User: The target is phospholipase A2 from Chaetothyriales.

Target sequence: MHISPLTHPLVLLLLSPLPHLTTALPSFNAPRQTPALEEETDRLIFTTSMSEFQSARSAQSPPELDWTSNGCTASPDNPLGFDFLASCQRHDFGYRNYKAQDRFTEPARETIDDNFRDDMYAQCASEGGLEGVCRGVADLYYEAVRAFGSKKRGVEIEVAGWEIRE

Starting binder: QEDEEDEEKKKKKKIIIKLIKKIIKMLKKEIKKVKKKGGNGKEVKKLEKMLKQLKKLLEKVKEAKDNGEIFDIFFFDQ

Backbone model:
């Protein structure tokens, strides 16, 4: 019966470009992060003091960046006791904004993770006789993000009860 | 199969276990130091509580069934 025709002639006519105006609609994707926002992201992660980063975070400035964080010292059952909340917040900021900026490569992740360890080590300097133990615990957090962080924080579990920006 | 990914997971878990054991040893040495210096009971009790919790952490990591459980131990997600 009817070959629904193969019938390529109508298909070719459907490819006619006469209705250019309909394809010119400005319904392109929403604007992405700008080069200026990328530069500010890098400054906030790698250049500013933790105090300056925390001031920007409190102000959510610039507001276009993703300030969401689920931390890493909030659990009462995680008794390692050292206050790494600020370090975790900067680490979350690095991951989330690099992903939003389409810059989250493995080399970039390593530099963000290395800064996380440095931030935790800086916190450990206030621990006196426990500085060595504190740096050991920082090494545990570092190894956890090196080994498992790329899949947990950005790929497979954004819906499953992790903090998700919707 | 994903046998190479499973072996890498087991290797990373072993690294974390070794680190926890190293921290436990460091903390035991610190407790001994504090006791030898005549440290007060509050300081020793705080350190012994931390040691107990590190041992609990070690058992949680050993019992973890997948990478998600290990990550959750360090990065709270209830």
């Amino acid at each position: 019966m009817h070959i629904s025709p193969l019938t390529h002639p109508l298909v070719l006519l459907l490819l006619s470009p006469l209705p250019h105006l309909t394809t010119a609609l400005p319904s392109f994707n929403a604007p992405r992060q700008t080069p200026a926002l990328e530069e500010e992201t890098d400054r906030l992660i790698f250049t500013t003091s933790m105090s300056e980063f925390q001031s920007a975070r409190s102000a959510q400035s610039p507001p276009e960046l993703d300030w969401t964080s689920n931390g890493c010292t909030a659990s009462p059952d995680n008794p390692l006791g050292f206050d790494f909340l600020a370090s975790c917040q900067r680490h979350d900021f690095g991951y989330r904004n690099y992903k939003a900026q389409d810059r989250f490569t493995e080399p970039a992740r390593e530099t963000i993770d290395d800064n996380f360890r440095d931030d935790m080590y800086a916190q450990c300097a206030s621990e006196g006789g426990l500085e060595g133990v504190c740096r050991g615990v920082a090494d545990l957090y570092y190894e956890a993000v090196r080994a498992f962080g790329s899949k947990k924080r950005g790929v497979e579990i954004e819906v499953a009860g992790w903090e998700i920006r919707e | 199969q994903e046998d190479e990914e499973d072996e890498e997971k087991k290797k990373k878990k072993k690294i974390i276990i070794k680190l926890i054991k190293k921290i436990i040893k460091m903390l035991k040495k610190e407790i001994k130091k504090v006791k030898k210096k005549g440290g007060n009971g509050k300081e020793v009790k705080k350190l012994e509580k931390m040691l107990k919790q590190l041992k609990k952490l070690l058992e949680k990591v050993k019992e973890a069934k997948d990478n998600g459980e290990i990550f959750d131990i360090f990065f709270f997600d209830q």

Reply: Every structure and outcome here is a computed view of the interface, and none is a laboratory measurement.

User: The binder's I23 and E30 sit in helix 1, and F76 in helix 3. I23 rests on target G136, V137 and L140, while E30 grazes G129 and L130, and F76 grazes N70, A74 and S75. How does I23F+E30N+F76M look for binding?

Reply: Very poor; predicted binding deteriorates sharply. The binder shifts, F23 trades target L140 for V133 and W162, and N30 hydrogen-bonds to the W162 backbone. Target G136 has no side chain, so the helices may lie too close there for a ring.

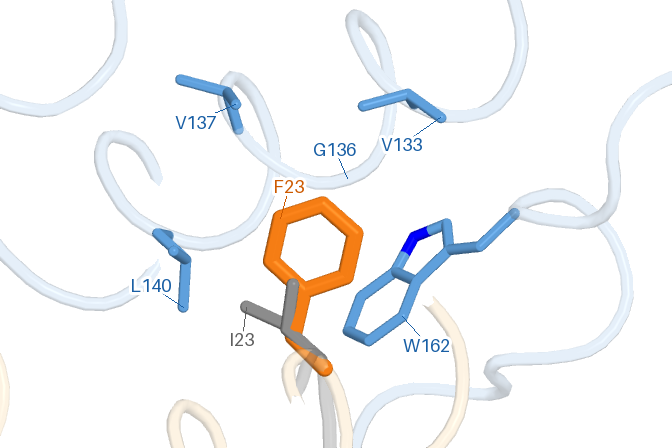
I23F near target V133, G136, V137, L140 and W162, with the old side chain gray, the new one orange and target residues blue. These views use one predicted model apiece and draw its polar contacts as dashes; the text follows the consensus of the predictions, so the two can differ.

User: Back on the starting binder, I15 in helix 1 brushes target E143, and N67 in helix 3 meets F148. Is binding preserved, improved or reduced following I15V+I23R+N67S?

Reply: Greatly reduced, by prediction. R23 forms a salt bridge with target D139 and a hydrogen bond to the G136 backbone, but leaves V137. V15 loses contact, while S67 keeps F148. The polar bonds may not repay putting a charge on a hydrophobic patch.

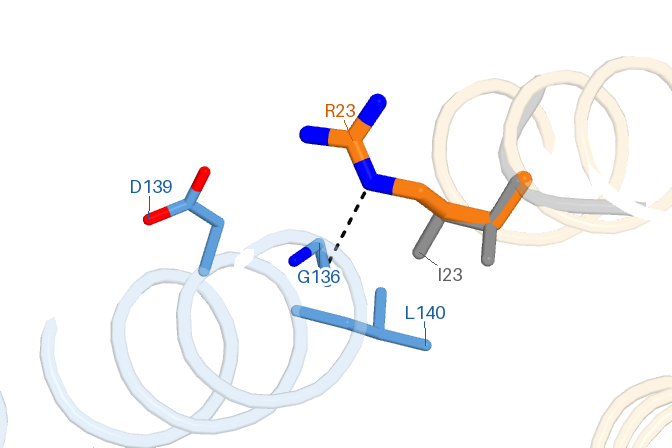
I23R beside target G136, D139 and L140.

User: In helix 1, K12 lies against target A147 and F148, and M26 against G132 and V133. G68 in helix 3 skims K152. Would you keep K12L+M26D+G68E or drop it?

Reply: Keep it; predicted binding improves, and this becomes the reference. L12 holds the same target partners, D26 and E68 contribute little contact, and the shifted pose settles binder E30 against target G129 and L130. Leucine plausibly suits that nonpolar pair better than lysine, though no design isolates it.

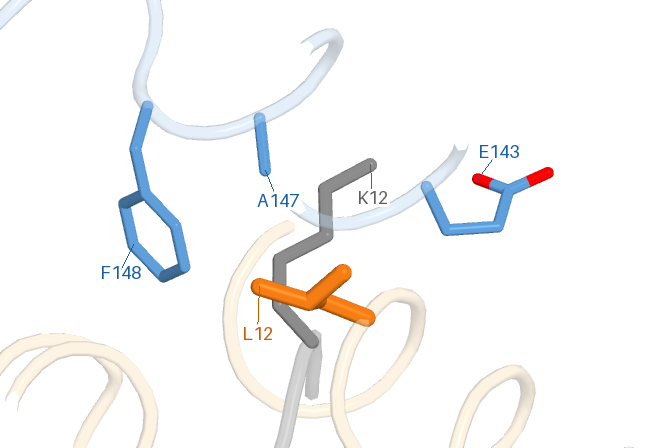
K12L beside target E143, A147 and F148.

User: Binder L27, also in helix 1, touches target V133. What's the effect of L12A+L27R+E30Q?

Reply: Negative, and strongly so in the prediction. No reliable binding arrangement emerges, so there are no contacts to read. Shrinking L12 and putting a charge at position 27 could both cost hydrophobic contact.

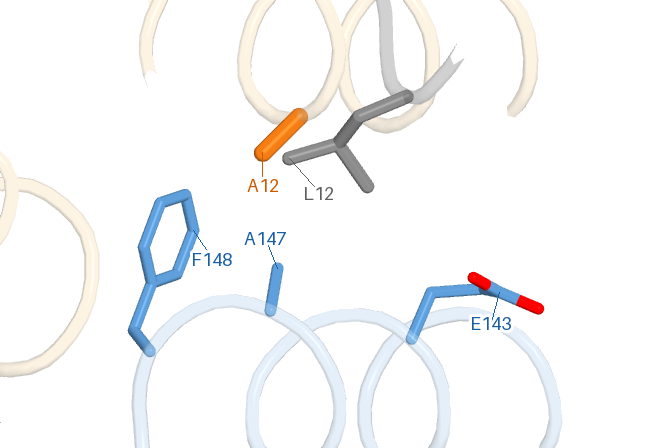
L12A with target E143, A147 and F148.

User: Q53 in helix 2 touches target P79. In helix 3, F71 meets F148 and F76 now meets R165. How should Q53Y+F71L+F76G rank against the reference?

Reply: About level in predicted binding, so the reference stays. Y53 spreads across target N78, P79 and L80, L71 retains F148, and G76 loses contact. The ring at position 76 seems dispensable, although gains and losses could be cancelling.

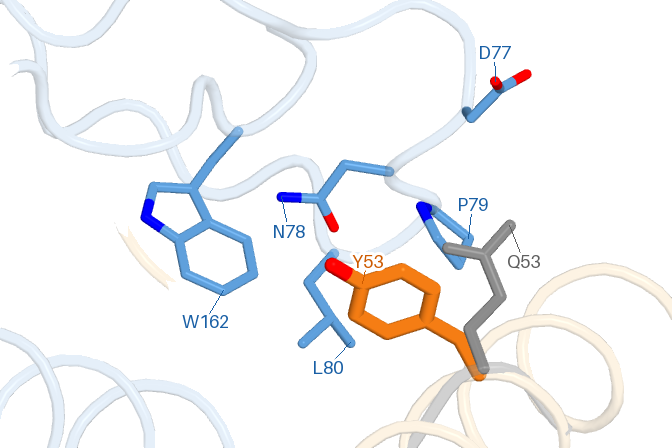
Q53Y near target D77, N78, P79, L80 and W162.

User: In the reference, I23 contacts target G136 and V137, N67 contacts F148, and Q78, the binder's last residue, grazes R165. Tell me whether I23Y+N67M+Q78K affects binding.

Reply: It seems to: predicted binding weakens greatly, and the binder finds no dependable placement. Crowding by the tyrosine would agree with the I23F design, but the other substitutions may contribute.

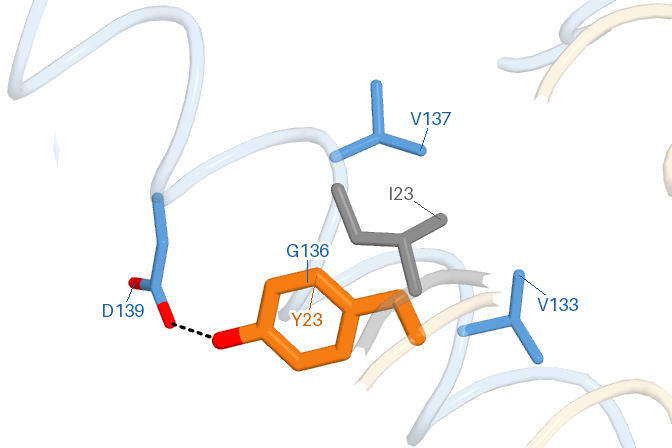
I23Y with target V133, G136, V137 and D139.

User: I20 in helix 1 leans on target L140, with L27 on V133 and Q53 on P79. How does I20V+L27F+Q53V look?

Reply: Poor; modelled binding deteriorates. All three keep their target partners and F27 adds L130, but the pose moves and binder F75 loses target E158. These contacts don't clearly explain the decline.

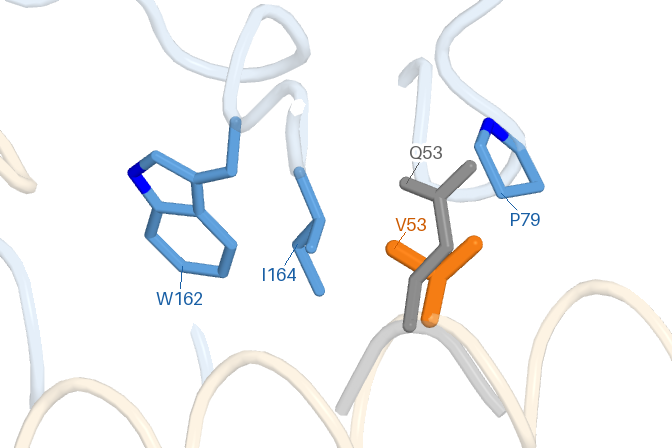
Q53V near target P79, W162 and I164.

User: I16 in helix 1 touches target L140. In helix 3, F75 lies against A144, I157, E158 and V159, while D77 has no stable partner. Is binding preserved, improved or reduced following I16V+F75Y+D77P?

Reply: Preserved, as computed, and the reference stands. V16 only brushes target L140, Y75 skims T73 and P77 skims W162. Binder F71 gains target R153. Losing F75's contacts at so little cost suggests they aren't essential.

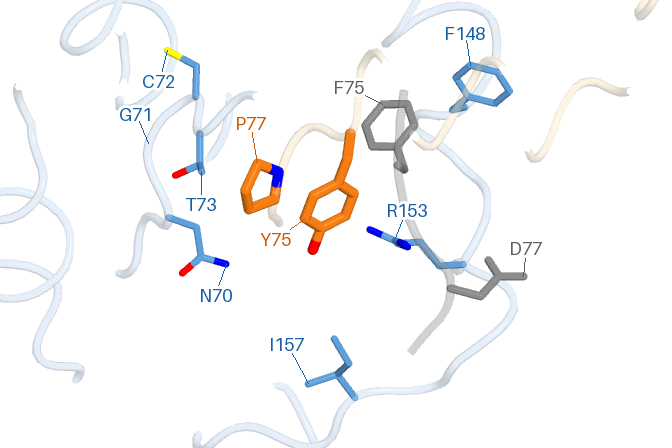
F75Y+D77P near target N70, G71, C72, T73, F148, R153 and I157.

User: L19 in helix 1 covers target D139, L140 and E143, L57 in helix 2 grazes L140, and F71 meets F148. Would you keep L19N+L57F+F71Y or drop it?

Reply: Drop it; predicted binding suffers. N19 retains only faint contact with target L140 and E143, F57 grazes P79 and L140, and Y71 adds A144. A short, polar asparagine probably covers L140 less well than leucine.

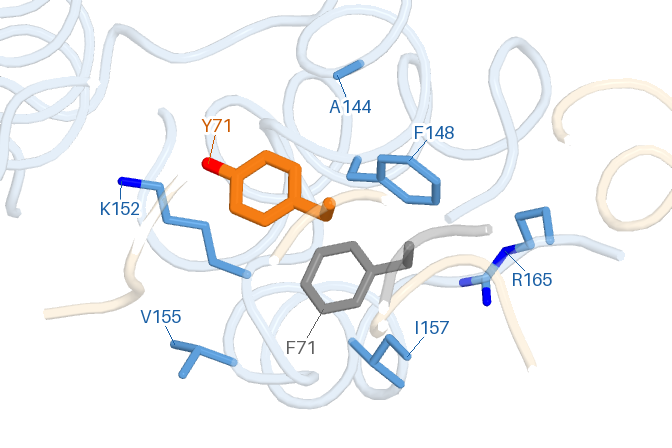
F71Y near target A144, F148, K152, V155, I157 and R165.

User: With I23 on target G136 and V137, L57 near L140, and F75 on A144 and I157 to V159, what's the effect of I23L+L57I+F75I?

Reply: Strongly negative for predicted binding. L23 adds target V133 and L140, but I57 loses contact, I75 only skims A160 and R165, and binder F74 leaves target L140. Isoleucine's particular shape may matter at position 23, although the helix 3 losses could also be responsible.

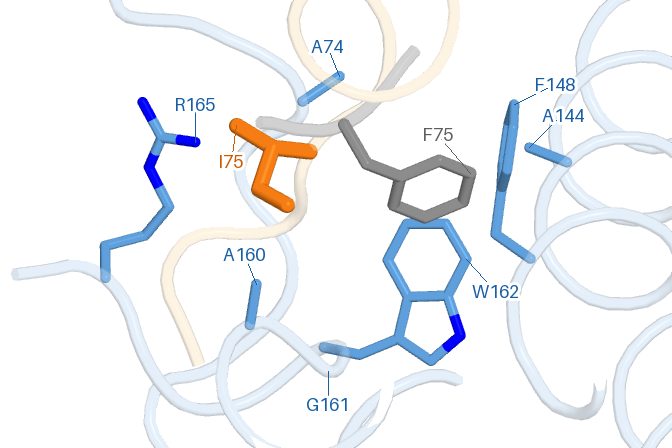
F75I near target A74, A144, F148, A160, G161, W162 and R165.

User: M50 in helix 2 nestles against target P79, L80 and F82, with F71 on F148 and F76 on R165. Where does M50I+F71Y+F76Y rank?

Reply: Below the reference in predicted binding. I50 abandons that loop for target L130, and Y76 moves to S75 and P76. Y71 spreads over more of the target, but binder L12 and I70 both lose F148. Methionine's flexible reach may suit the loop better.

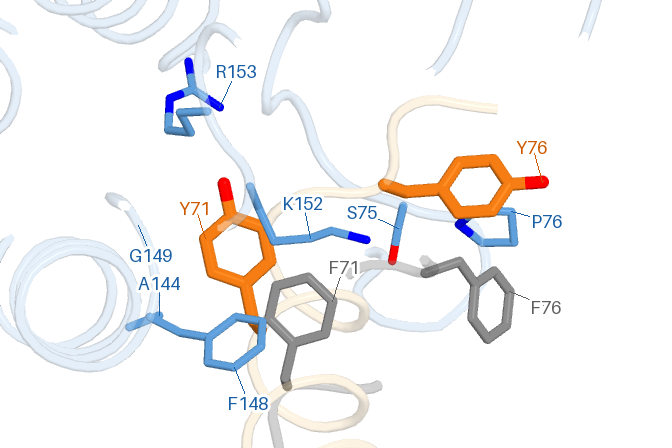
F71Y+F76Y near target S75, P76, A144, F148, G149, K152 and R153.

User: L12 sits on target A147 and F148, I23 on G136 and V137, and I73 in helix 3 makes no lasting contact. Does L12W+I23Y+I73W affect binding?

Reply: It seems to: computed binding weakens drastically, with no trustworthy pose. Y23 is shared with an earlier design that also lacks one, which makes it the likeliest cause without clearing the tryptophans.

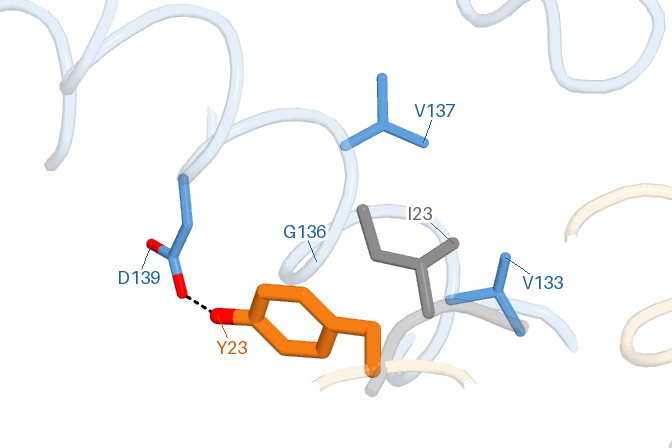
I23Y with target V133, G136, V137 and D139.

User: L12 and F71 both touch target F148, and Q53 touches P79. How does L12M+Q53M+F71I look?

Reply: Poor; binding is expected to deteriorate. M12 keeps target A147 but loses F148, M53 adds I164, and I71 stays on F148. Thinner coverage of that aromatic ring is a possible reason.

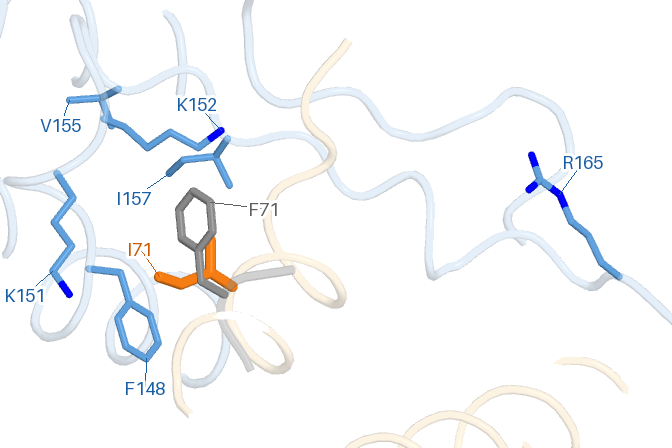
F71I near target F148, K151, K152, V155, I157 and R165.

User: K60 in helix 2 brushes target I164, F76 meets R165, and D77 has no partner. Is binding preserved, improved or reduced following K60H+F76L+D77E?

Reply: Predicted binding is preserved, leaving the reference in place. None of the new side chains holds a steady contact, and binder M50 loses target F82. These three positions appear peripheral.

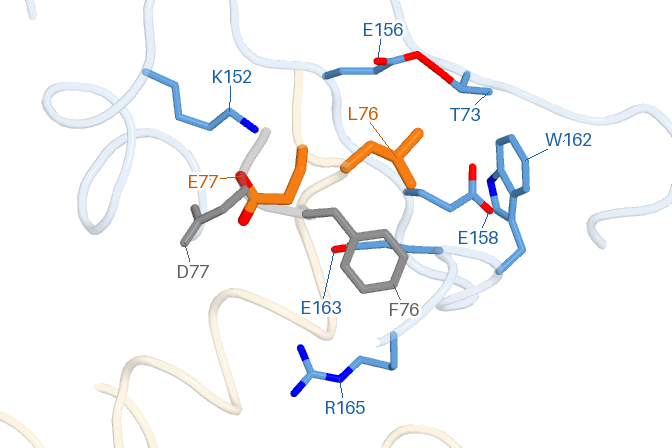
F76L+D77E near target T73, K152, E156, E158, W162, E163 and R165.

User: L12 meets target A147 and F148, D26 grazes G132 and V133, and F74 in helix 3 touches L140. Would you keep L12F+D26N+F74Q or drop it?

Reply: Either way; modelled binding hardly shifts, so the reference stays. F12 extends to target E143 and A144, N26 remains marginal, and Q74 loses contact. The larger ring at position 12 may offset the one removed at 74.

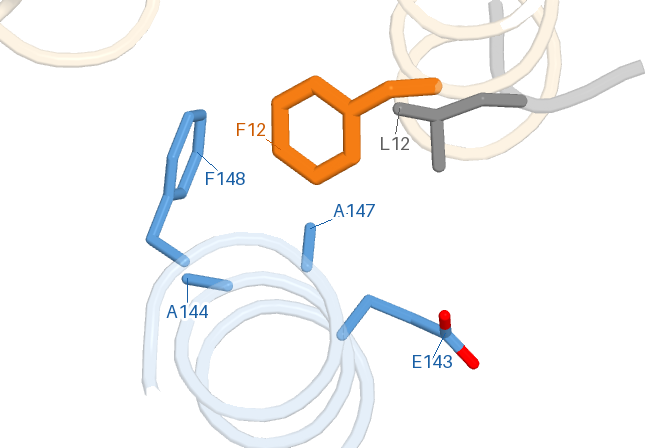
L12F beside target E143, A144, A147 and F148.

User: L19 lies on target D139, L140 and E143, Q53 on P79, and Q78 just reaches R165. What's the effect of L19I+Q53Y+Q78F?

Reply: Positive: predicted binding improves, making this the reference. I19 keeps the same target partners, while Y53 hydrogen-bonds to N78 and lies along P79 and L80. F78 tucks against V137, L140 and Y141, adding a backbone hydrogen bond to target N78. Since the earlier Q53Y design is level, this new hydrophobic anchor is a plausible driver, but the three substitutions may cooperate.

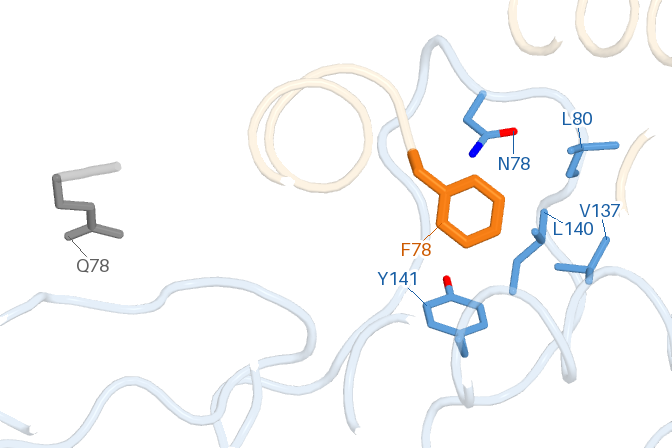
Q78F beside target N78, L80, V137, L140 and Y141.

User: Which design is best overall?

Reply: That last one, carrying K12L+L19I+M26D+Q53Y+G68E+Q78F. Its modelled interface is confident, and its predicted binding is far better than the starting binder's.

Final binder: QEDEEDEEKKKLKKIIIKIIKKIIKDLKKEIKKVKKKGGNGKEVKKLEKMLKYLKKLLEKVKEAKDNEEIFDIFFFDF

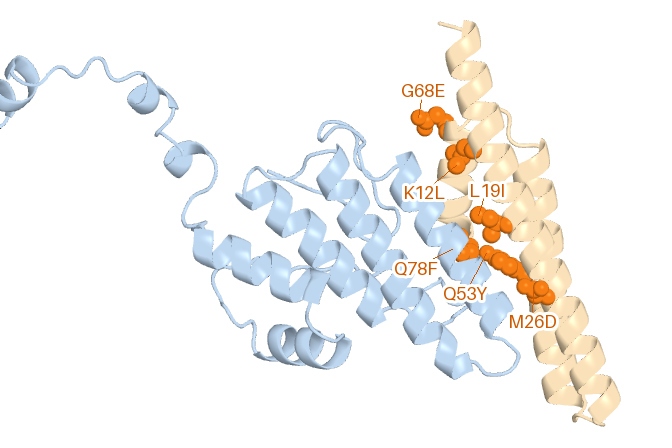
The final complex, with the target pale blue, the binder pale orange and side chains that differ from the start as orange spheres.

User: What does this target want from a binder?

Reply: The predictions favor hydrophobic coverage of the target helix running from V133 to F148. Binder I16, I19, I20 and F78 gather around target L140, I23 fits over G136 and V137, and L27 meets V133. Target F148 takes nonpolar partners at binder positions 12, 70 and 71, with leucine or perhaps phenylalanine at 12.

On the target's N78 to L80 loop, the best design places M50, L54 and Y53, whose side chain offers both a ring and a hydrogen bond. Binder E68 adds a salt bridge to target K151. Binder positions 60, 76 and 77 appear more forgiving.

Above all, the predictions favor keeping I23, since every design replacing it falls far behind. They also lean against asparagine at 19, arginine at 27, isoleucine at 50 and tyrosine at 71. Each was tried alongside other substitutions, so these cautions remain inferences.